# Editing a nanobody against a Haliotis glutathione S-transferase

The target is glutathione S-transferase 1-like, from Haliotis: MASYSLLYFNGRGRAEIIRLLFTLKGQDFEDKRVTHETWPAEKPKTPFGQMPVLTIDGKVYTESLAIAKFLAKEFGFYGSTNQEEYEIDQITGMCNDLFTEMVREFFEQDKERKANMTQNLKEKTKPRFVGNLEKILSAKGKGYCIGETLSLGDLVLYDTLDGRVADDIIDKYPNVKAVMNNVRSNDRIKAYLAARVPTPM

The starting binder is a nanobody (VHH): EVQLLESGGGEVQPGGSLRLSCAASGFTFSEYSMHWYRQAPGKQREWVSTIWPEGLTFYAESVKGRFTISRDNAKNTLYLQMSSLRAEDTAVYYCARESTKNPTNGVWGQGTLVTVKP

Structure prediction before any mutation:
Amino acid sequence: MASYSLLYFNGRGRAEIIRLLFTLKGQDFEDKRVTHETWPAEKPKTPFGQMPVLTIDGKVYTESLAIAKFLAKEFGFYGSTNQEEYEIDQITGMCNDLFTEMVREFFEQDKERKANMTQNLKEKTKPRFVGNLEKILSAKGKGYCIGETLSLGDLVLYDTLDGRVADDIIDKYPNVKAVMNNVRSNDRIKAYLAARVPTPM
Amino acid sequence: EVQLLESGGGEVQPGGSLRLSCAASGFTFSEYSMHWYRQAPGKQREWVSTIWPEGLTFYAESVKGRFTISRDNAKNTLYLQMSSLRAEDTAVYYCARESTKNPTNGVWGQGTLVTVKP
């Protein structure tokens, strides 16, 4: 059996999608966490001075979405046709665009610029994004990004929205809400979320 | 030995304000990220706010715009200024410093109770 070790900050960030993939599969892994204070000593040991880093039987993998796609294919959560892979990649790309904006806002140091970003995300970007997800999902009508089972697209959608977009926005969109509920109700995901200690970002 | 002691909790009306303090000792306070967490009765502990040594601040979505975290490194003290308080802010509030070995086993204070009366 392969040995998996994931290295990231103590937080969700760009690593949580990887943790959710291991969880959905029921695959044990070492969840190594560094803090802001310990990261400088670890940084030179990483291939590119960045995290997450996944080690599989001593071989090192980088780039969170490349890792996620690799694991999703390995575990059978990436669909089975070119069309299904496209549909997962579409959702993943849209979610990554929003996450990138949220990360920029999170780390913005200029107080006035940060306040403007926060307001724009809350009032414009997040509502438009969830509405666009709803359009895509309503055309499918089954409460999943592809087919009738959980895949990478559902996990990315869940992780992007959970605790980051207000519930009153999500509640307006039944197909988005259905995907999030399907993720939450999976027995392994449910147990993981119940045990997860809350962290920044 | 690392010690964190919260104070400033109490009862307040909806829309009111409180300032929480956390006195830190036993470590070089200025070099660590510091956190506030809270736990409402019957719920899991939730993250509220973080301040880095450099002064950059972060907030949970539920408290953005209403709470302000700050620190006074000369006094080894962490603060949480809470305003526009709501019933759902009722909780025990904890000051925390992360553990370098296991973040979930970080050093915690005893907590201070904030009650927002209905």

Residues are numbered sequentially along each chain, not by an antibody scheme. The site has three parts. The target's Asn10 and the stretch from Arg33 to Thr38 form a largely polar surface facing CDR1, CDR3 and part of CDR2. A target helix carrying Glu105, Phe106 and Phe107 meets CDR2 and the neighbouring framework. The target's loop from Val197 to Pro200 lies mainly against the binder's framework residues Tyr37 and Trp47.

All structures and binding changes here are computed predictions, not measurements.

## Trial 1

The edit is serine 33 to histidine, in the binder's CDR1. The serine hydrogen-bonds to the target's Glu37 through both backbone and side chain. For binding to the target, the edit is predicted to be harmful. The model cannot place the variant reliably, perhaps because an imidazole ring is too large for the space the hydroxyl occupies. The starting sequence remains the best design so far.

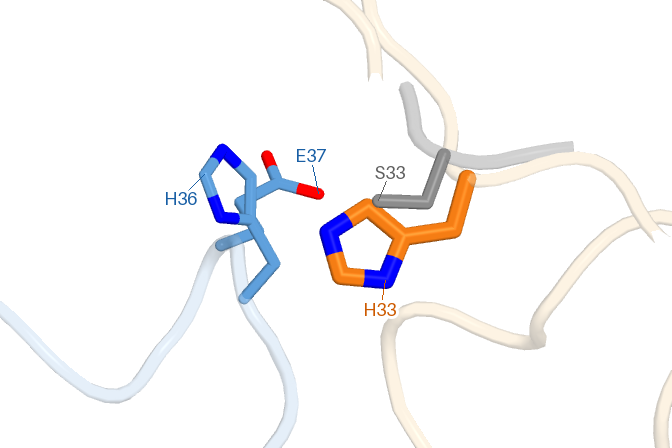
Serine 33 to histidine beside the target's His36 and Glu37, with the old side chain gray, the new one orange and target residues blue. Here and below, any dashes link polar atoms that lie close in one sampled model; some don't hold up in repeat predictions, and the text doesn't count them.

## Trial 2

The binder's Phe58, in CDR2, rests against the target's Phe106 and Phe107. When phenylalanine 58 to leucine is modelled, the complex is destabilized. No dependable pose emerges. Leucine is still hydrophobic, so I suspect this aromatic pair needs the broad face of a ring. Phe58 stays.

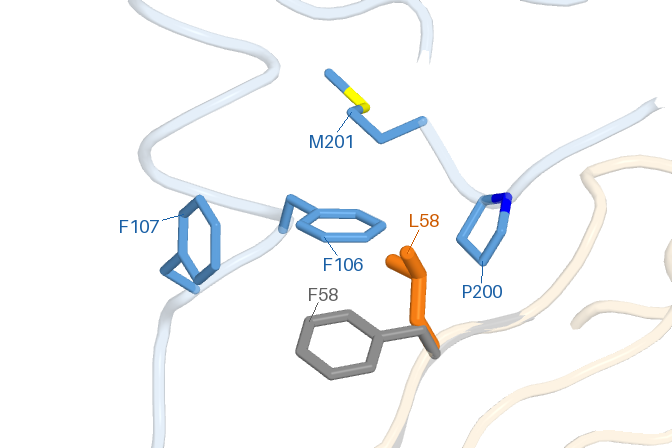
Phenylalanine 58 to leucine, laid onto the earlier design's pose, with the target's Phe106, Phe107, Pro200 and Met201.

## Trial 3

Glutamate 31 to lysine reverses a charge in CDR1, where the glutamate only grazes the target's Glu37. Modelled in complex with the target, the variant seems about the same as a binder. Lysine grazes Glu37 too, while the binder's Ser33 loses its side-chain hydrogen bond to that residue and its Glu98 stops packing against the target's Asn10. Position 31 is probably too peripheral for an opposite charge to pay off, and the edit is not kept.

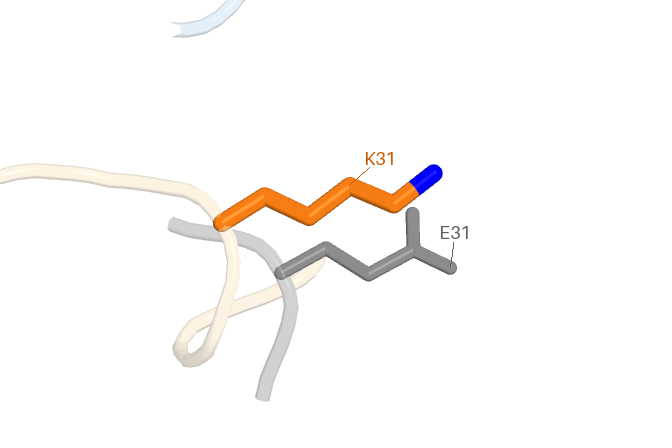
Glutamate 31 to lysine, with no target residue close enough to be drawn.

## Trial 4

Tryptophan 52 to methionine removes a CDR2 indole that lies against the target's His36 and Phe107, bridging two parts of the site. The predicted effect on binding is harmful. The variant has no well-defined placement, and a thin, flexible chain plausibly cannot cover both target rings. Trp52 is retained.

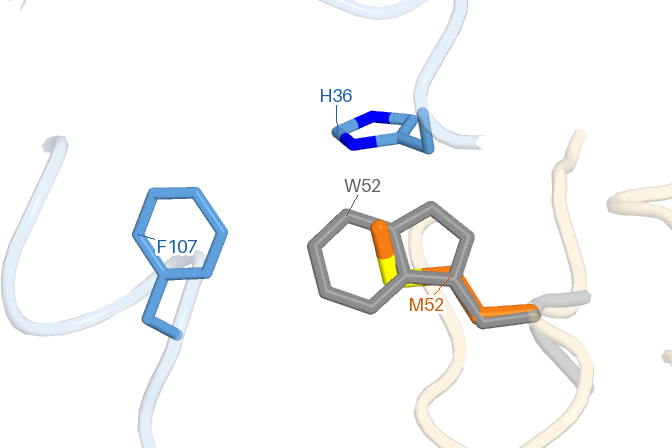
Tryptophan 52 to methionine, with the target's His36 and Phe107.

## Trial 5

Tryptophan 52 to leucine offers the same target residues, His36 and Phe107, a branched aliphatic side chain. With this edit modelled, the complex is less stable. The pose is too uncertain to read contacts from, but the result suggests that hydrophobicity alone cannot replace the indole's reach. The edit is dropped.

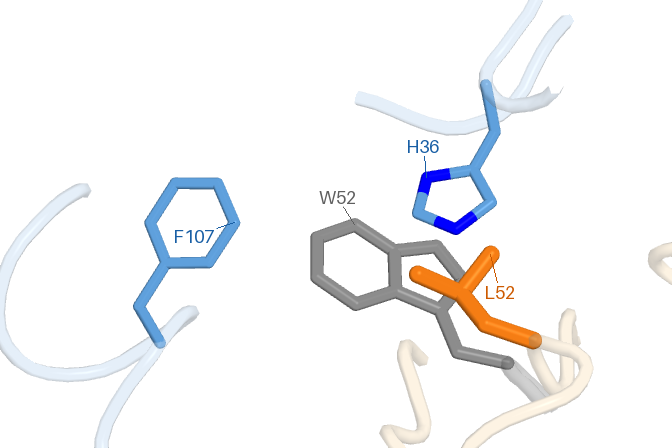
Tryptophan 52 to leucine, with the target's His36 and Phe107.

## Trial 6

Serine 99 to phenylalanine changes a CDR3 residue that just brushes the target's Thr35. The modelled variant appears to be a weaker binder, and it cannot be docked with any certainty. Losing so slight a contact hardly explains that; the bulky ring may instead disturb the shape of CDR3. The starting sequence is still the best design so far.

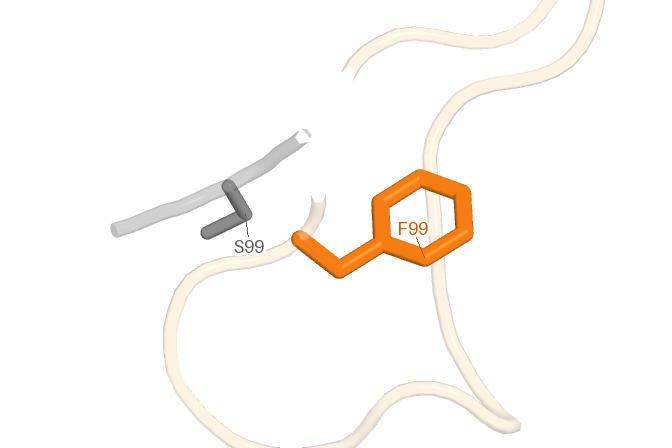
Serine 99 to phenylalanine, with no target residue near enough to be drawn.

## Trial 7

Tryptophan 52 to tyrosine exchanges the indole against the target's His36 and Phe107 for another aromatic group. For predicted binding, the edit is detrimental. The model again fails to settle on a pose. My reading is that size and shape matter here as well as aromaticity, so Trp52 stays.

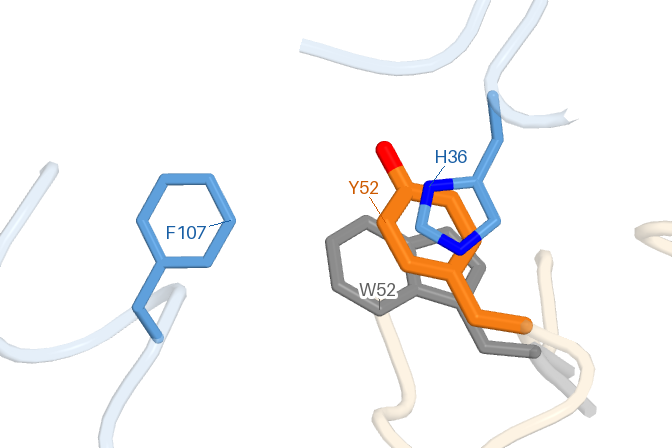
Tryptophan 52 to tyrosine, with the target's His36 and Phe107.

## Trial 8

The binder's Thr50, in CDR2, sits against the target's Pro200. When threonine 50 to histidine is modelled, the complex loses stability. There is no trustworthy pose to inspect, but a larger polar ring could crowd the proline, which also lies against the binder's Trp47. Thr50 is kept.

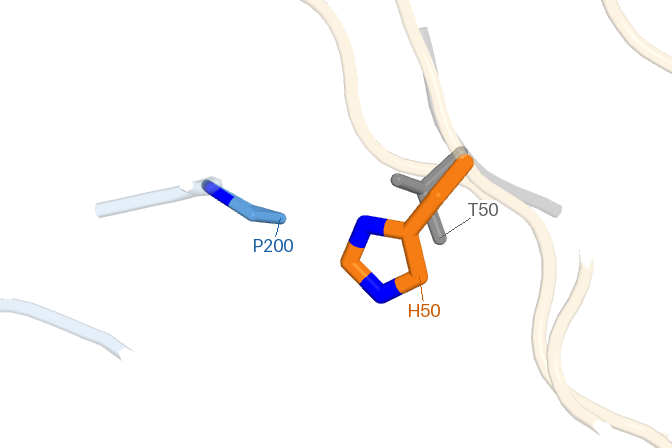
Threonine 50 to histidine, with the target's Pro200.

## Trial 9

Serine 33 to lysine replaces the hydroxyl that bonds to the target's Glu37 with a long, positively charged side chain. In the modelled complex, this variant looks like a weaker binder. A salt bridge is conceivable on paper, but no reliable pose supports one. Lysine is probably too long for so close a partner, and the edit is discarded.

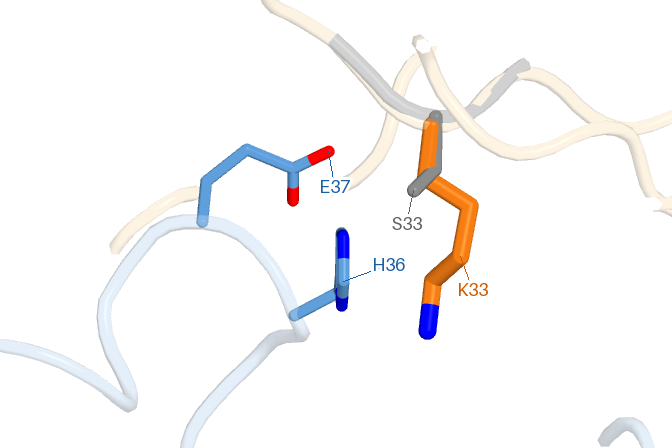
Serine 33 to lysine, laid onto the earlier design's pose, with the target's His36 and Glu37.

## Trial 10

Phenylalanine 58 to glutamate puts a carboxylate in place of the ring that contacts the target's Phe106 and Phe107. The edit is expected to harm binding. The nanobody's position becomes uncertain, likely because ring packing is lost and a charge is costly to bury against phenylalanines. Phe58 remains.

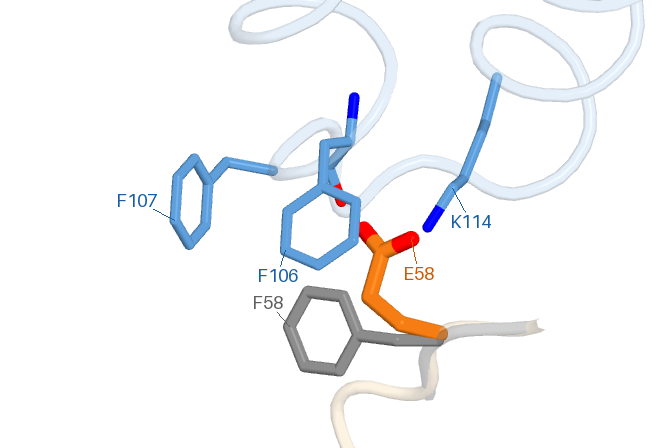
Phenylalanine 58 to glutamate, superposed on the earlier design's pose, with the target's Phe106, Phe107 and Lys114.

## Trial 11

Phenylalanine 58 to threonine presents a small, neutral side chain to the same target pair, Phe106 and Phe107. Modelling the edit gives a destabilized complex with no convincing pose. Leucine, glutamate and threonine differ widely in chemistry, so the missing ring is the simplest shared explanation. The best design so far is unchanged.

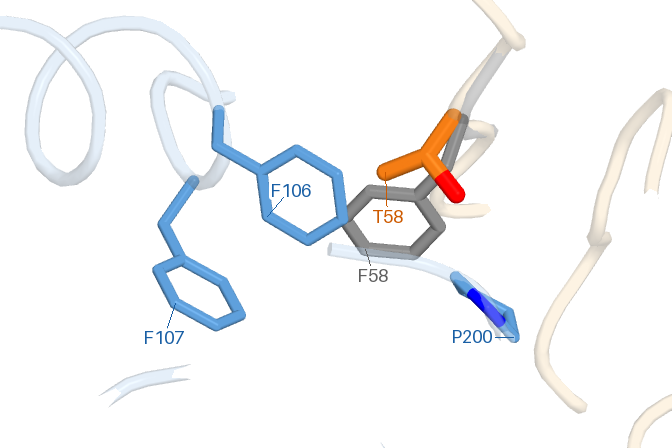
Phenylalanine 58 to threonine, laid onto the earlier design's pose, with the target's Phe106, Phe107 and Pro200.

## Trial 12

Serine 33 to asparagine swaps the hydroxyl bonded to the target's Glu37 for an amide. The variant, as modelled, is seemingly a weaker binder, and its placement is unresolved. Asparagine can also donate hydrogen bonds, which points to size or geometry as the problem. Ser33 stays.

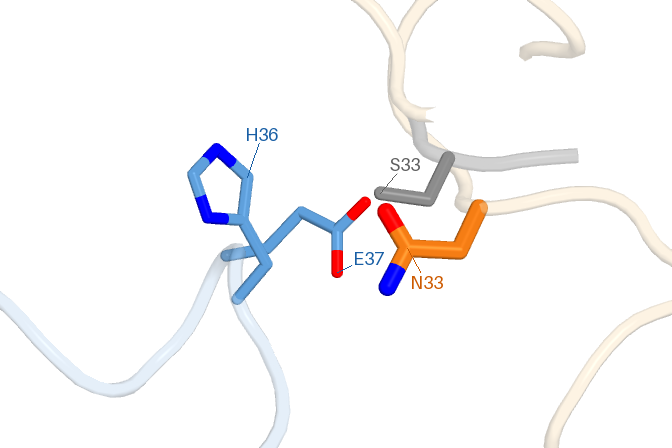
Serine 33 to asparagine, with the target's His36 and Glu37.

## Trial 13

Glycine 106 to isoleucine adds a side chain in the binder's CDR3, where the glycine has no consistent contact with the target. For binding, the edit is predicted to be highly beneficial. Ile106 lightly touches the target's Asn10 and Val197, and the binder's Pro103 gains packing against the target's Val34.

These contacts seem too modest to explain so large a gain. Glycine is very flexible and beta-branched isoleucine restricts the backbone, so the edit may also hold CDR3 in a shape that suits the site. This variant becomes the best design so far.

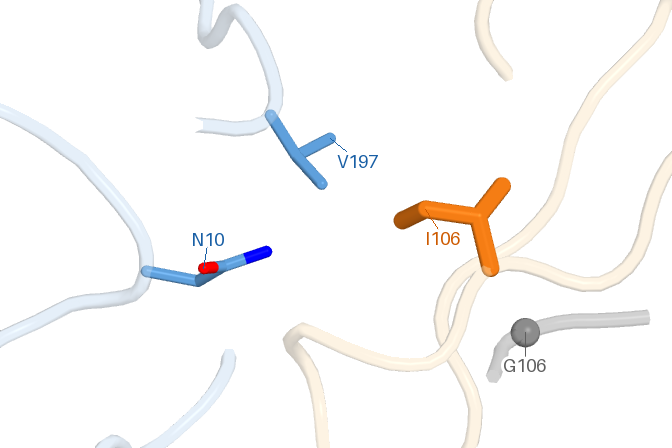
Glycine 106 to isoleucine, with the target's Asn10 and Val197.

## Trial 14

On the Ile106 design, serine 33 to threonine adds a methyl group beside the hydroxyl that bonds to the target's Glu37. When this is modelled, the complex is destabilized. Thr33 keeps both hydrogen bonds, and the binder's Pro53 now lies against Glu37, but its Glu98 loses packing with the target's Thr35. The methyl may nudge the neighbouring loops out of register, consistent with a position that has little spare room. The edit is not carried forward.

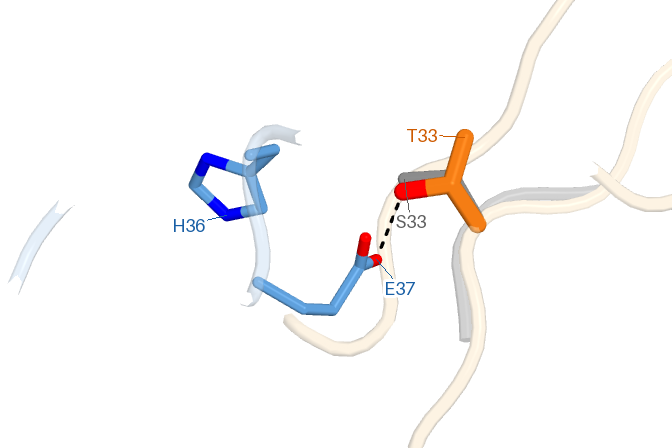
Serine 33 to threonine, with the target's His36 and Glu37.

## Trial 15

Tryptophan 52 to leucine returns, now on the Ile106 design, again removing the indole from the target's His36 and Phe107. Modelled with the target, the variant seems a far weaker binder than the best design so far. It has no credible pose, so the gain in CDR3 apparently cannot make up for losing this bridge. Trp52 stays.

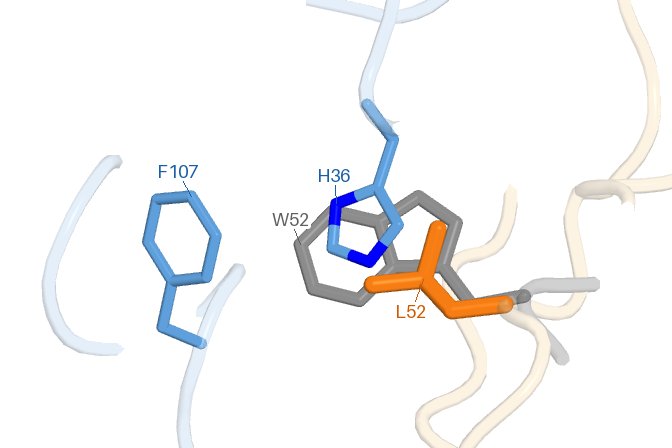
Tryptophan 52 to leucine, beside the target's His36 and Phe107.

## Trial 16

Serine 99 to aspartate introduces a negative charge at the CDR3 position that skims the target's Thr35. The predicted effect on binding is beneficial. Asp99 itself makes no persistent target contact. Elsewhere, the backbone of the binder's Thr57 gains a hydrogen bond to the target's Gln109, and its Pro103 loses the packing against the target's Val34.

The contacts do not clearly explain the gain. A short polar residue may support the loop's shape where phenylalanine does not, although phenylalanine was tried without Ile106. Asp99 joins Ile106 in the best design so far.

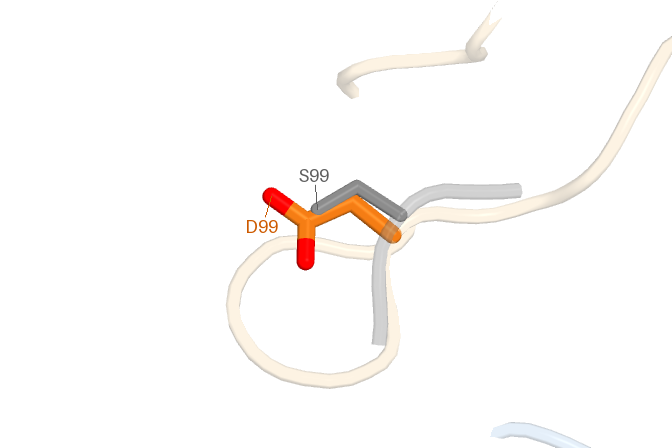
Serine 99 to aspartate, with no target residue close enough to be drawn.

## Trial 17

With Asp99 and Ile106 in place, tryptophan 52 to serine leaves a small hydroxyl where the indole meets the target's His36 and Phe107. In the model, the complex is strongly destabilized. No firm pose is found, presumably because serine can neither span the two rings nor shield them from water. The edit is rejected.

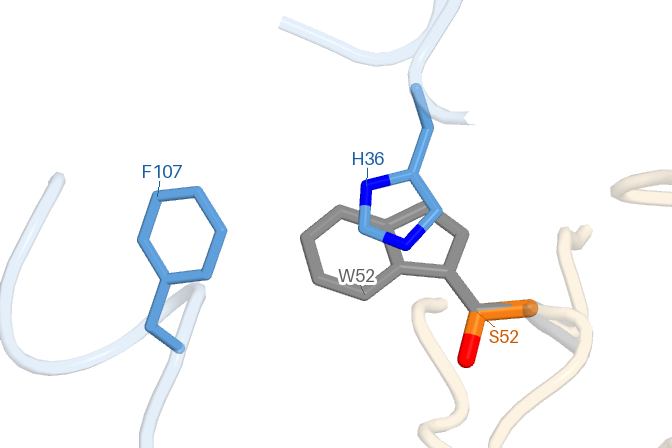
Tryptophan 52 to serine, laid onto the earlier design's pose, with the target's His36 and Phe107.

## The best design and what the target wants

The best design overall carries glycine 106 to isoleucine and serine 99 to aspartate, and is predicted to bind far better than the start, with a confidently modelled interface.

Its sequence is: EVQLLESGGGEVQPGGSLRLSCAASGFTFSEYSMHWYRQAPGKQREWVSTIWPEGLTFYAESVKGRFTISRDNAKNTLYLQMSSLRAEDTAVYYCAREDTKNPTNIVWGQGTLVTVKP

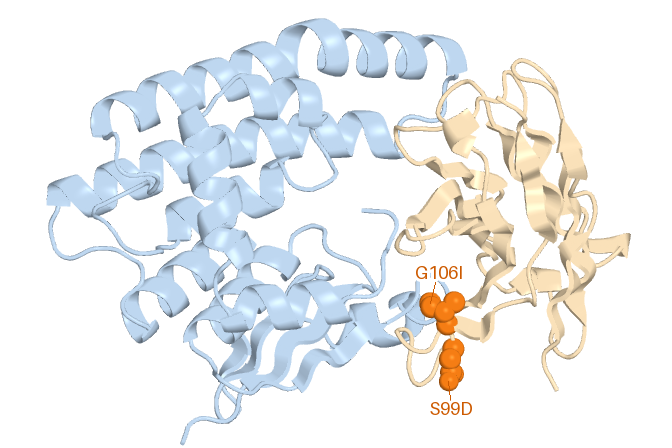
The whole final complex, with the target pale blue, the binder pale orange and the side chains that differ from the start as orange spheres.

The predictions favor two aromatic residues in the binder's CDR2: tryptophan at 52, spanning the target's His36 and Phe107, and phenylalanine at 58, against the target's Phe106 and Phe107. They favor serine at binder position 33, hydrogen-bonded to the target's Glu37, and threonine over histidine at 50. In CDR3 they favor isoleucine at 106 and aspartate at 99, which contact the target little or not at all and may act through loop shape.

Other binder residues contribute contacts in the final model, though no trial tests them. Tyr37 and Trp47 cover the target's Pro198 to Pro200, Glu54 bonds to the target's His36, and Lys64 forms a salt bridge with its Glu105. The binder's Glu98 and Pro103 both engage the target's Asn10 and Thr35.

For predicted binding, the changes to avoid are a smaller side chain at 52, even an aromatic one, loss of the ring at 58, added bulk at 33, even a single methyl, and a bulky ring at 50 or 99. Reversing the charge at 31, on the rim of the interface, offers no predicted gain.